Biochemist: A tryptophan on a strand stands out at this site on our target, a C-type lysozyme inhibitor domain-containing protein from Burkholderiales.

The target sequence is: MRSVHAWGGVLALATGLACAQGGKPPKAEKKSQPQEVSLSCEAVYLPARTTWTRLVRIGYDQQRVRTVQIDGVPVYTFNVRDTVILTSTDNERIQIDTAAQTWSSDFRGAATSQGRCERR

The starting binder, a nanobody, is: AVQLQASGGGFVQPGGSLRLSCAASGFTSSLKVVGWFRQAPGKEREFVSAISLVGGKTYYADSVKGRFTISRDNSKNTVYLQMNSLRAEDTATYYCAAATGIGPLHPEFAKYWGQGTQVTVSS

Predicted complex (target, then binder):
């Protein structure tokens, strides 16, 4: 039997009393507006050593990531593994860890970035 | 398509100022980032400054921070580079460039380029 430890999500520890595969989730609250989380990430790009502010907006519905925007532009292809959002834009592959509040990216081999994010 | 027209270069003594303009025309609503690169003879092109058209955040190379200011006038589809406290090492051809993707303005991914405008700083 698979435990609720799959991929280290907070739910896999069962510490929150409910998890993805353990106990039953709390009753879903009626949603007219999903929650939105905004992050402002200060990304340092190498080799140039320039800092760019990257704005991330994440829309949740029932604890699931439904939408992602980078710098005000929707990204429609993304994958979520535990607290990490993996996505890409035209020129950049991006990872955002929402729990650690970190950013990293690869700008198609021309640059890489790392940075910390603040919730807004 | 987008066309970029750079202007405002010239000759100036050390410590002087110039303002460059980058006027955009065509399908300018596609642009996400506009900025400036420069290239001196025998040297590689280097990033100078950029402004995000999504939110207005500005960015500068370390060599120009505190001396150069980038700004935009959306009503004129124009980006400006105010260059103060000019030094001999600022002598270069300055190029306006723009990208349609979000993120840093990198020369390999800048889709549109203006013709250069010469800045010469000399006693």
């Amino acid at each position: 039997m698979r435990s609720v430890h799959a991929w280290g999500g907070v739910l896999a520890l069962a510490t929150g009393l409910a998890c993805a595969q353990g106990g039953k989730p709390p009753k879903a609250e009626k949603k007219s507006q999903p929650q939105e989380v905004s992050l402002s990430c200060e990304a340092v790009y190498l080799p140039a050593r320039t800092t760019w502010t990257r704005l991330v907006r994440i829309g949740y519905d029932q604890q699931r990531v439904r939408t992602v925007q980078i710098d005000g532009v929707p990204v429609y292809t993304f994958n979520v593994r535990d607290t990490v959002i993996l996505t890409s834009t035209d020129n950049e592959r991006i990872q955002i860890d929402t729990a650690a509040q970190t950013w990293s990216s690869d700008f198609r081999g021309a640059a890489t970035s790392q940075g910390r994010c603040e919730r807004r | 398509a987008v066309q970029l027209q750079a202007s405002g270069g010239g000759f100036v003594q050390p410590g002087g100022s110039l303002r460059l303009s980058c006027a955009a025309s065509g399908f300018t609503s596609s642009l996400k980032v506009v900025g400036w690169f420069r290239q001196a003879p025998g040297k590689e092109r280097e990033f100078v400054s950029a402004i995000s058209l999504v939110g207005g955040k500005t960015y500068y190379a370390d060599s120009v921070k505190g001396r150069f200011t980038i700004s935009r006038d959306n009503s004129k589809n124009t980006v400006y580079l105010q260059m103060n406290s000019l030094r001999a090492e600022d002598t270069a051809t300055y190029y306006c460039a723009a990208a349609t993707g979000i993120g840093p303005l990198h020369p390999e991914f800048a889709k549109y380029w203006g013709q250069g405008t010469q800045v010469t700083v000399s006693s």

Structural biologist: That is the target's Trp52, numbering sequentially along each chain without an antibody scheme. All structures and outcomes here are computed predictions, and experiments might disagree. Each round modifies the parent, the best design so far.

Biochemist: Would histidine in place of Tyr59, in the binder's CDR2 loop, be a gain or a loss for binding?

Structural biologist: A predicted gain, so this becomes the parent. Both rings rest against target Trp52, but histidine gives up tyrosine's hydrogen bond to the Thr53 backbone. Binder Val54 also picks up target Gly72. The smaller ring may let the loop settle better.

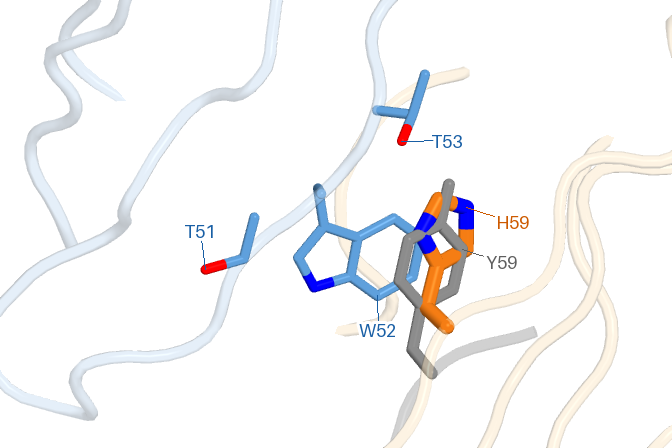
Histidine (orange) in place of Tyr59 (gray), with target Thr51, Trp52 and Thr53 in blue. Throughout, dashed lines are the polar contacts of just the one model drawn; some don't hold up in repeat predictions, and the text doesn't count them.

Biochemist: Does threonine in place of Gly103, in CDR3, do anything to binding at all?

Structural biologist: Yes, it greatly weakens predicted binding. Glycine grazes target Trp52, Arg54, Asp71 and Glu92, whereas the variant cannot be placed reliably. There may be no room for a side chain.

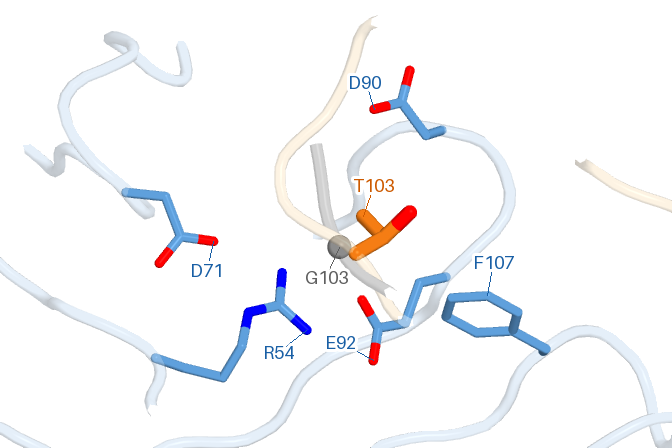
Threonine in place of Gly103, with target Arg54, Asp71, Asp90, Glu92 and Phe107.

Biochemist: Will leucine in place of Phe109, in CDR3, let the binder engage more strongly?

Structural biologist: No, less strongly, by prediction. Both touch target Phe107 and Arg108, while leucine trades Ala110 for Asn91. A broad aromatic ring probably covers this patch better.

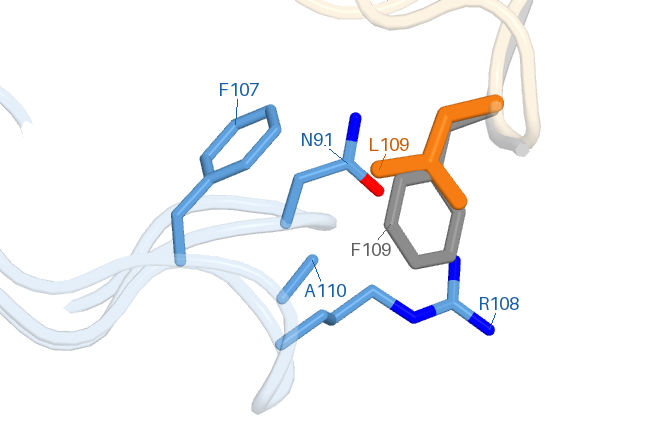
Leucine in place of Phe109, with target Asn91, Phe107, Arg108 and Ala110.

Biochemist: True or false: glutamate in place of Gly103, with methionine in place of Pro104, makes a weaker binder.

Structural biologist: True, it is predicted to be far weaker. The parent's proline nestles against target Tyr45, Trp52 and Phe107, but the variant has no dependable bound arrangement. Crowding at the glycine or loss of proline's rigid ring could each be responsible.

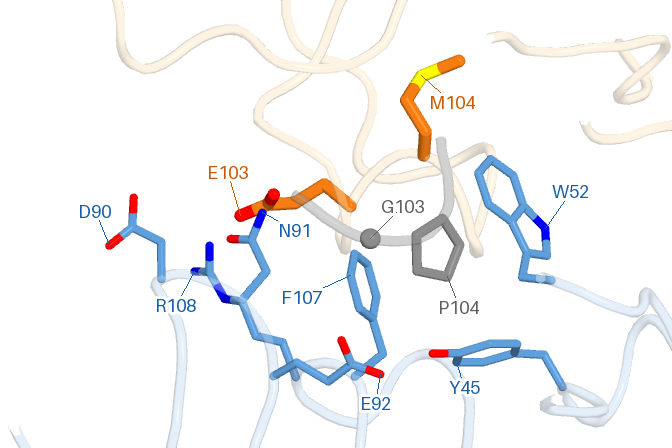
Glutamate and methionine in place of Gly103 and Pro104, laid onto the parent's pose, with target Tyr45, Trp52, Asp90, Asn91, Glu92, Phe107 and Arg108.

Biochemist: Characterise the binding outcome of phenylalanine in place of Ile102, in CDR3.

Structural biologist: Severely impaired binding is predicted. Isoleucine fits a largely nonpolar patch formed by target Ile70, Asp71, Val73 and Thr89. With phenylalanine, the binder's placement is uncertain, suggesting that hydrophobicity is not enough without a matching shape.

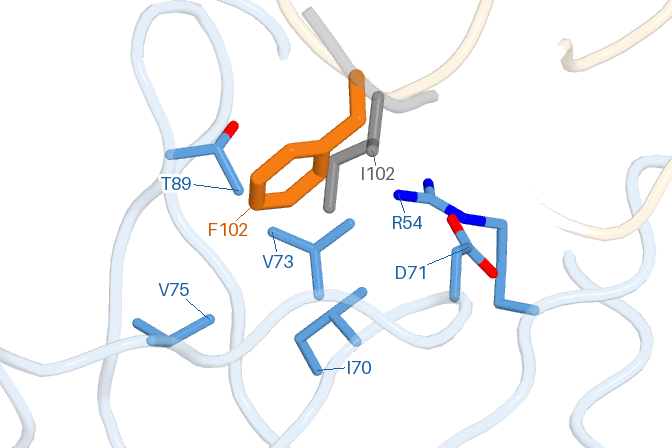
Phenylalanine in place of Ile102, with target Arg54, Ile70, Asp71, Val73, Val75 and Thr89.

Biochemist: In CDR2, would arginine in place of Lys57, with tyrosine in place of His59, be a gain or a loss?

Structural biologist: A predicted loss. Arginine keeps lysine's contact with target Thr53 and adds Leu55. Tyrosine stays on target Trp52, touches Thr53 and bonds to its backbone. These added contacts don't explain the decline.

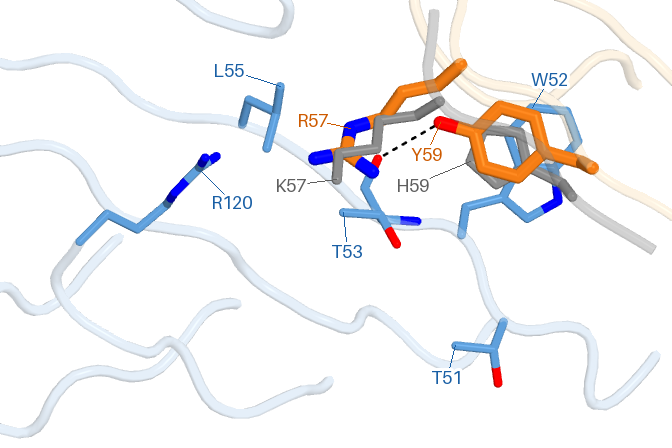
Arginine and tyrosine in place of Lys57 and His59, with target Thr51, Trp52, Thr53, Leu55 and Arg120.

Biochemist: Does isoleucine in place of Lys57 do anything to binding?

Structural biologist: Yes, it strengthens modelled binding and is carried forward. Lysine meets target Thr53, while isoleucine spans Thr53 and Leu55. A branched, uncharged side chain plausibly suits the nonpolar groups along that strand.

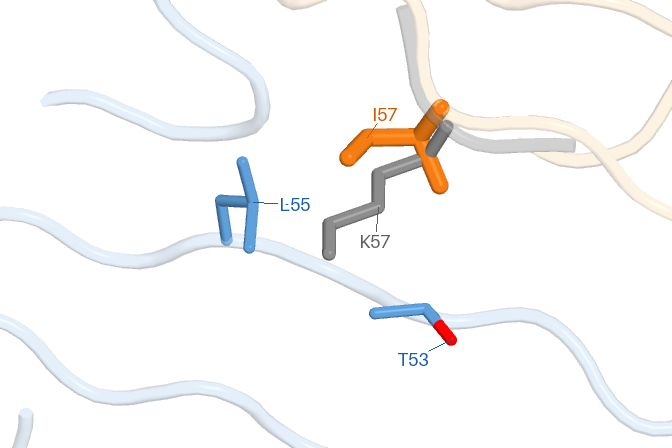
Isoleucine in place of Lys57, with target Thr53 and Leu55.

Biochemist: Will aspartate in place of Val54, with tyrosine in place of His59, both in CDR2, let the binder engage more strongly?

Structural biologist: No, far less strongly in the prediction. Valine lies against target Gly72, whereas aspartate only brushes Val73. Tyrosine keeps target Trp52 and adds packing and a backbone hydrogen bond at Thr53. This round alone cannot separate their effects.

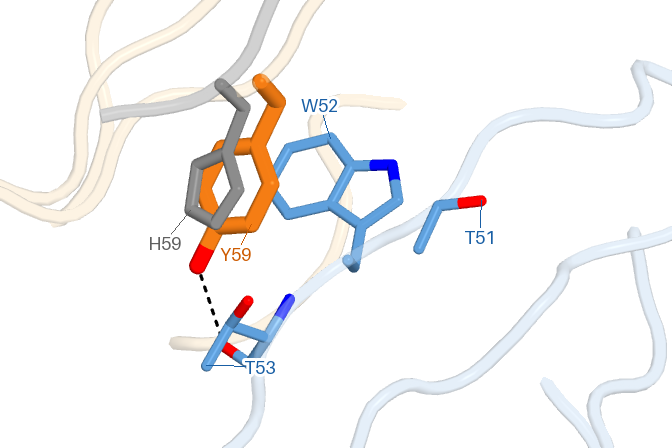
Tyrosine in place of His59, with target Thr51, Trp52 and Thr53.

Biochemist: True or false: tyrosine in place of His59, by itself, makes a weaker binder.

Structural biologist: True, it is computed to be far weaker. Yet tyrosine retains target Trp52 and bonds to the Thr53 backbone, and binder Phe109 gains target Asn91. The contacts leave the preference for histidine unexplained.

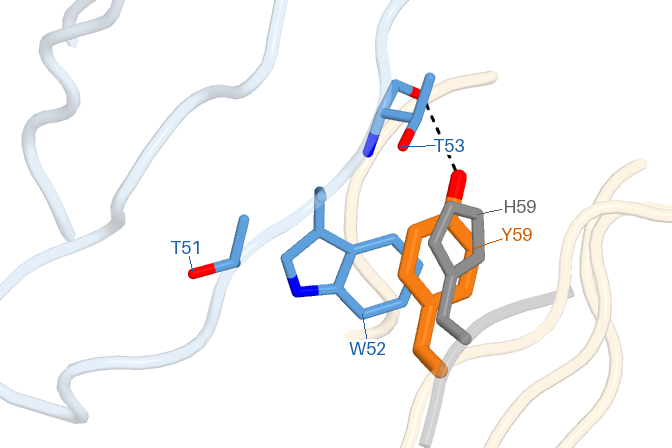
Tyrosine in place of His59, beside target Thr51, Trp52 and Thr53.

Biochemist: Characterise the outcome of aspartate in place of Val54 alone.

Structural biologist: Impaired binding is expected. Contact shifts from target Gly72 to Val73. A carboxylate may be costly against that nonpolar surface, especially with the target's acidic Asp71 nearby.

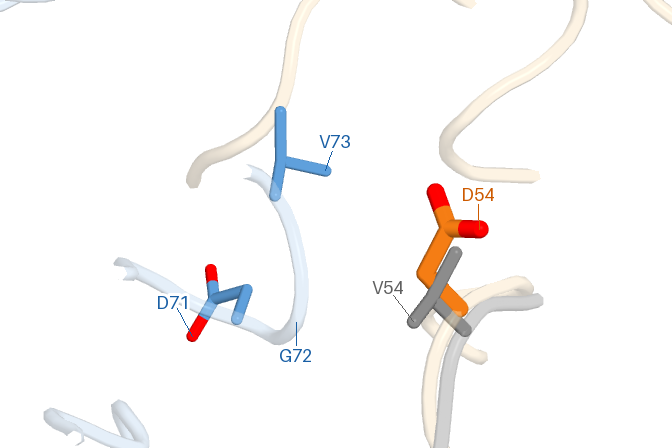
Aspartate in place of Val54, with target Asp71, Gly72 and Val73.

Biochemist: Would aspartate in place of Ile102 be a gain or a loss?

Structural biologist: A large predicted loss. Isoleucine's fit against target Ile70, Asp71, Val73 and Thr89 gives way to an uncertain complex. Aspartate offers less nonpolar surface and would presumably bury a negative charge beside another.

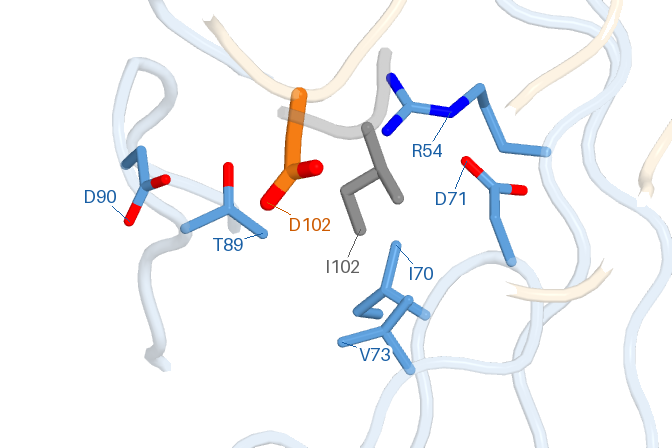
Aspartate in place of Ile102, with target Arg54, Ile70, Asp71, Val73, Thr89 and Asp90.

Biochemist: Does threonine in place of Gly55 in CDR2, with leucine in place of His106 in CDR3, affect binding?

Structural biologist: Yes, the pair strengthens predicted binding, and both join the parent. Glycine has no lasting contact, whereas threonine reaches target Leu55 and Asp71. Leucine keeps histidine's contact with target Phe107 but drops Ala110. Elsewhere, binder Val54 gains target Val73, binder Phe109 gains target Asn91, and binder Val33 leaves target Trp52. Threonine may fill a gap, but neither replacement can be credited alone.

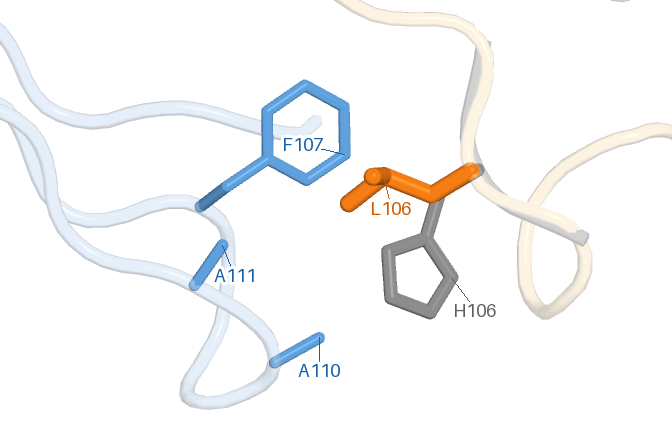
Leucine in place of His106, with target Phe107, Ala110 and Ala111.

Biochemist: Will tyrosine in place of Leu106 let the binder engage more strongly?

Structural biologist: No, about as strongly, as modelled, so leucine stays. Tyrosine extends beyond target Phe107 to Ala110 and Ala111, and binder Lys32 gains target Val73. However, binder Phe109 loses target Ala110, so the changes may cancel.

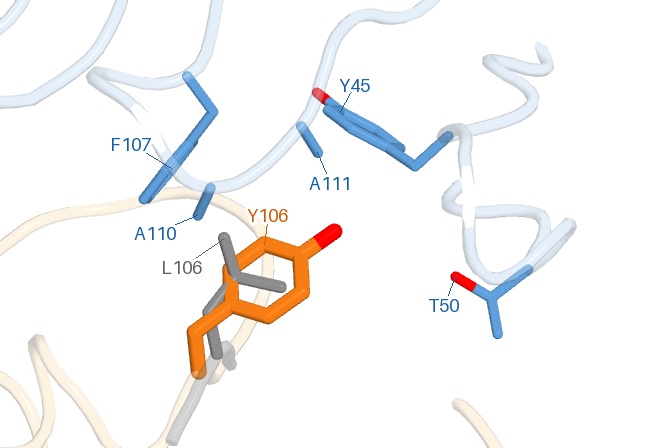
Tyrosine in place of Leu106, with target Tyr45, Thr50, Phe107, Ala110 and Ala111.

Biochemist: True or false: histidine in place of Ile102 makes a weaker binder.

Structural biologist: True, predicted binding falls sharply. Histidine retains target Val73 but loses Ile70, Asp71 and Thr89. Binder Val54 also leaves target Val73, while binder Val33 regains target Trp52. A flat, polar ring seems unable to fill isoleucine's place.

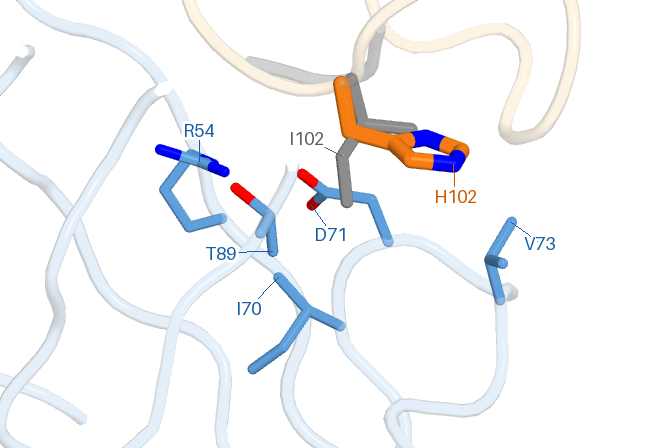
Histidine in place of Ile102, with target Arg54, Ile70, Asp71, Val73 and Thr89.

Biochemist: Characterise the binding outcome of isoleucine in place of Gly103.

Structural biologist: Greatly impaired binding is predicted. Glycine skims target Trp52, Arg54 and Asp71, but with isoleucine no trustworthy placement emerges. As with threonine, a branched side chain probably crowds the loop's close approach.

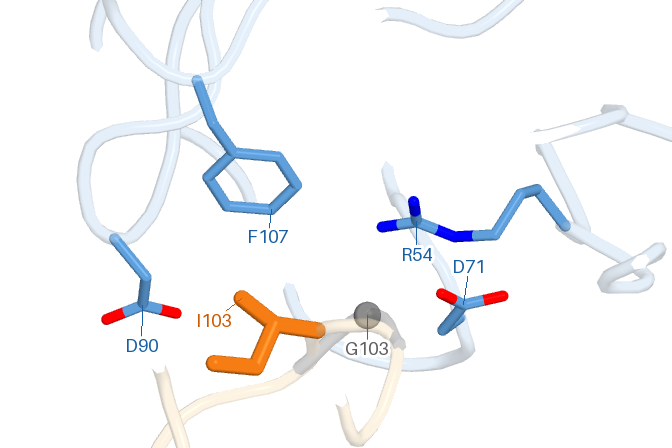
Isoleucine in place of Gly103, with target Arg54, Asp71, Asp90 and Phe107.

Biochemist: Would glutamine in place of Ile102, with tyrosine in place of Leu105, also in CDR3, be a gain or a loss?

Structural biologist: A heavy computed loss. Glutamine touches target Ile70 and Val73 and hydrogen-bonds to their backbones, but loses Asp71 and Thr89. Tyrosine exchanges leucine's contact with target Trp52 for Phe107 and Ala111. Binder Pro104 loses target Phe107, and binder Phe109 loses target Asn91 and Ala110. Either replacement could be unsettling the loop.

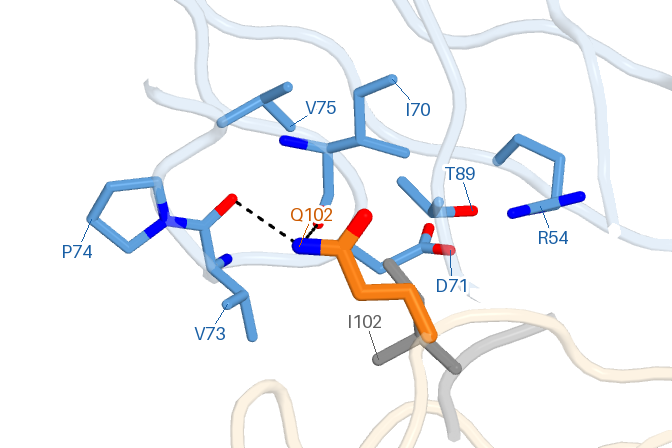
Glutamine in place of Ile102, with target Arg54, Ile70, Asp71, Val73, Pro74, Val75 and Thr89.

Biochemist: Does tyrosine in place of Gly103 do anything to binding?

Structural biologist: Yes, modelled binding is much weaker. Tyrosine meets target Phe107 instead of glycine's neighbours Trp52, Arg54 and Asp71. Binder Ile102 loses target Asp71 and binder Val54 loses target Val73, suggesting that the ring wedges the surfaces apart.

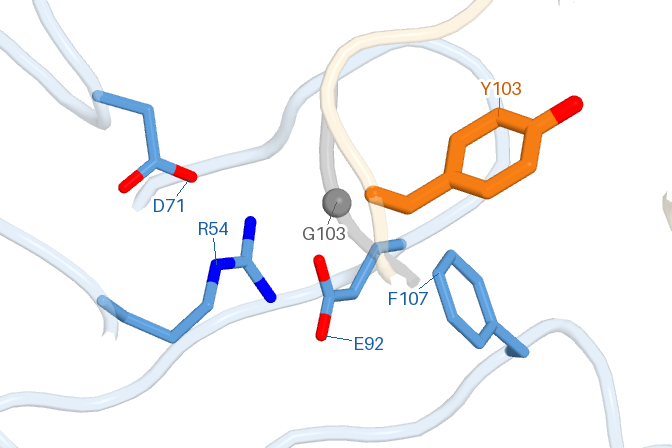
Tyrosine in place of Gly103, with target Arg54, Asp71, Glu92 and Phe107.

Biochemist: Will serine in place of Phe109 let the binder engage more strongly?

Structural biologist: No, it is expected to engage less strongly. Serine keeps target Phe107 but loses Asn91, Arg108 and Ala110. Binder Glu108 picks up target Ala110, apparently without making up for the missing ring.

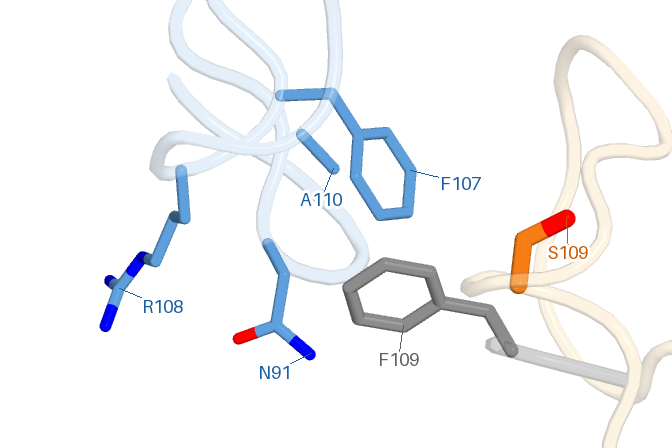
Serine in place of Phe109, with target Asn91, Phe107, Arg108 and Ala110.

Biochemist: Which design is best overall?

Structural biologist: The one carrying Thr55, Ile57, His59 and Leu106. It is predicted to bind far better than the start, with a confidently modelled interface in which His59 also hydrogen-bonds to the target's Thr53 backbone.

Its sequence is: AVQLQASGGGFVQPGGSLRLSCAASGFTSSLKVVGWFRQAPGKEREFVSAISLVTGITHYADSVKGRFTISRDNSKNTVYLQMNSLRAEDTATYYCAAATGIGPLLPEFAKYWGQGTQVTVSS

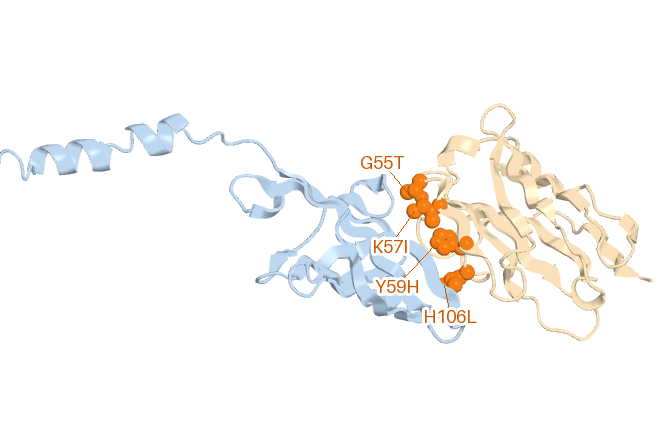
The final complex, with the target pale blue, the binder pale orange and the side chains that differ from the start as orange spheres.

Biochemist: So what does this target want from a binder?

Structural biologist: The predictions favor surrounding target Trp52 with binder Phe47, Ala50, His59, Pro104 and Leu105. In the binder's CDR3, they favor branched, nonpolar isoleucine at 102, no side chain at 103 and an aromatic ring at 109, while 106 accepts leucine or tyrosine. In CDR2, they favor nonpolar Val54 and Ile57 and histidine at 59, with Thr55 supported only in combination with Leu106.

They argue against rings or polar side chains at binder position 102, added bulk at 103, aspartate at 54, tyrosine at 59 and smaller side chains at 109. Extra contacts or hydrogen bonds do not reliably improve predicted binding here; a close, mostly nonpolar fit appears to matter more.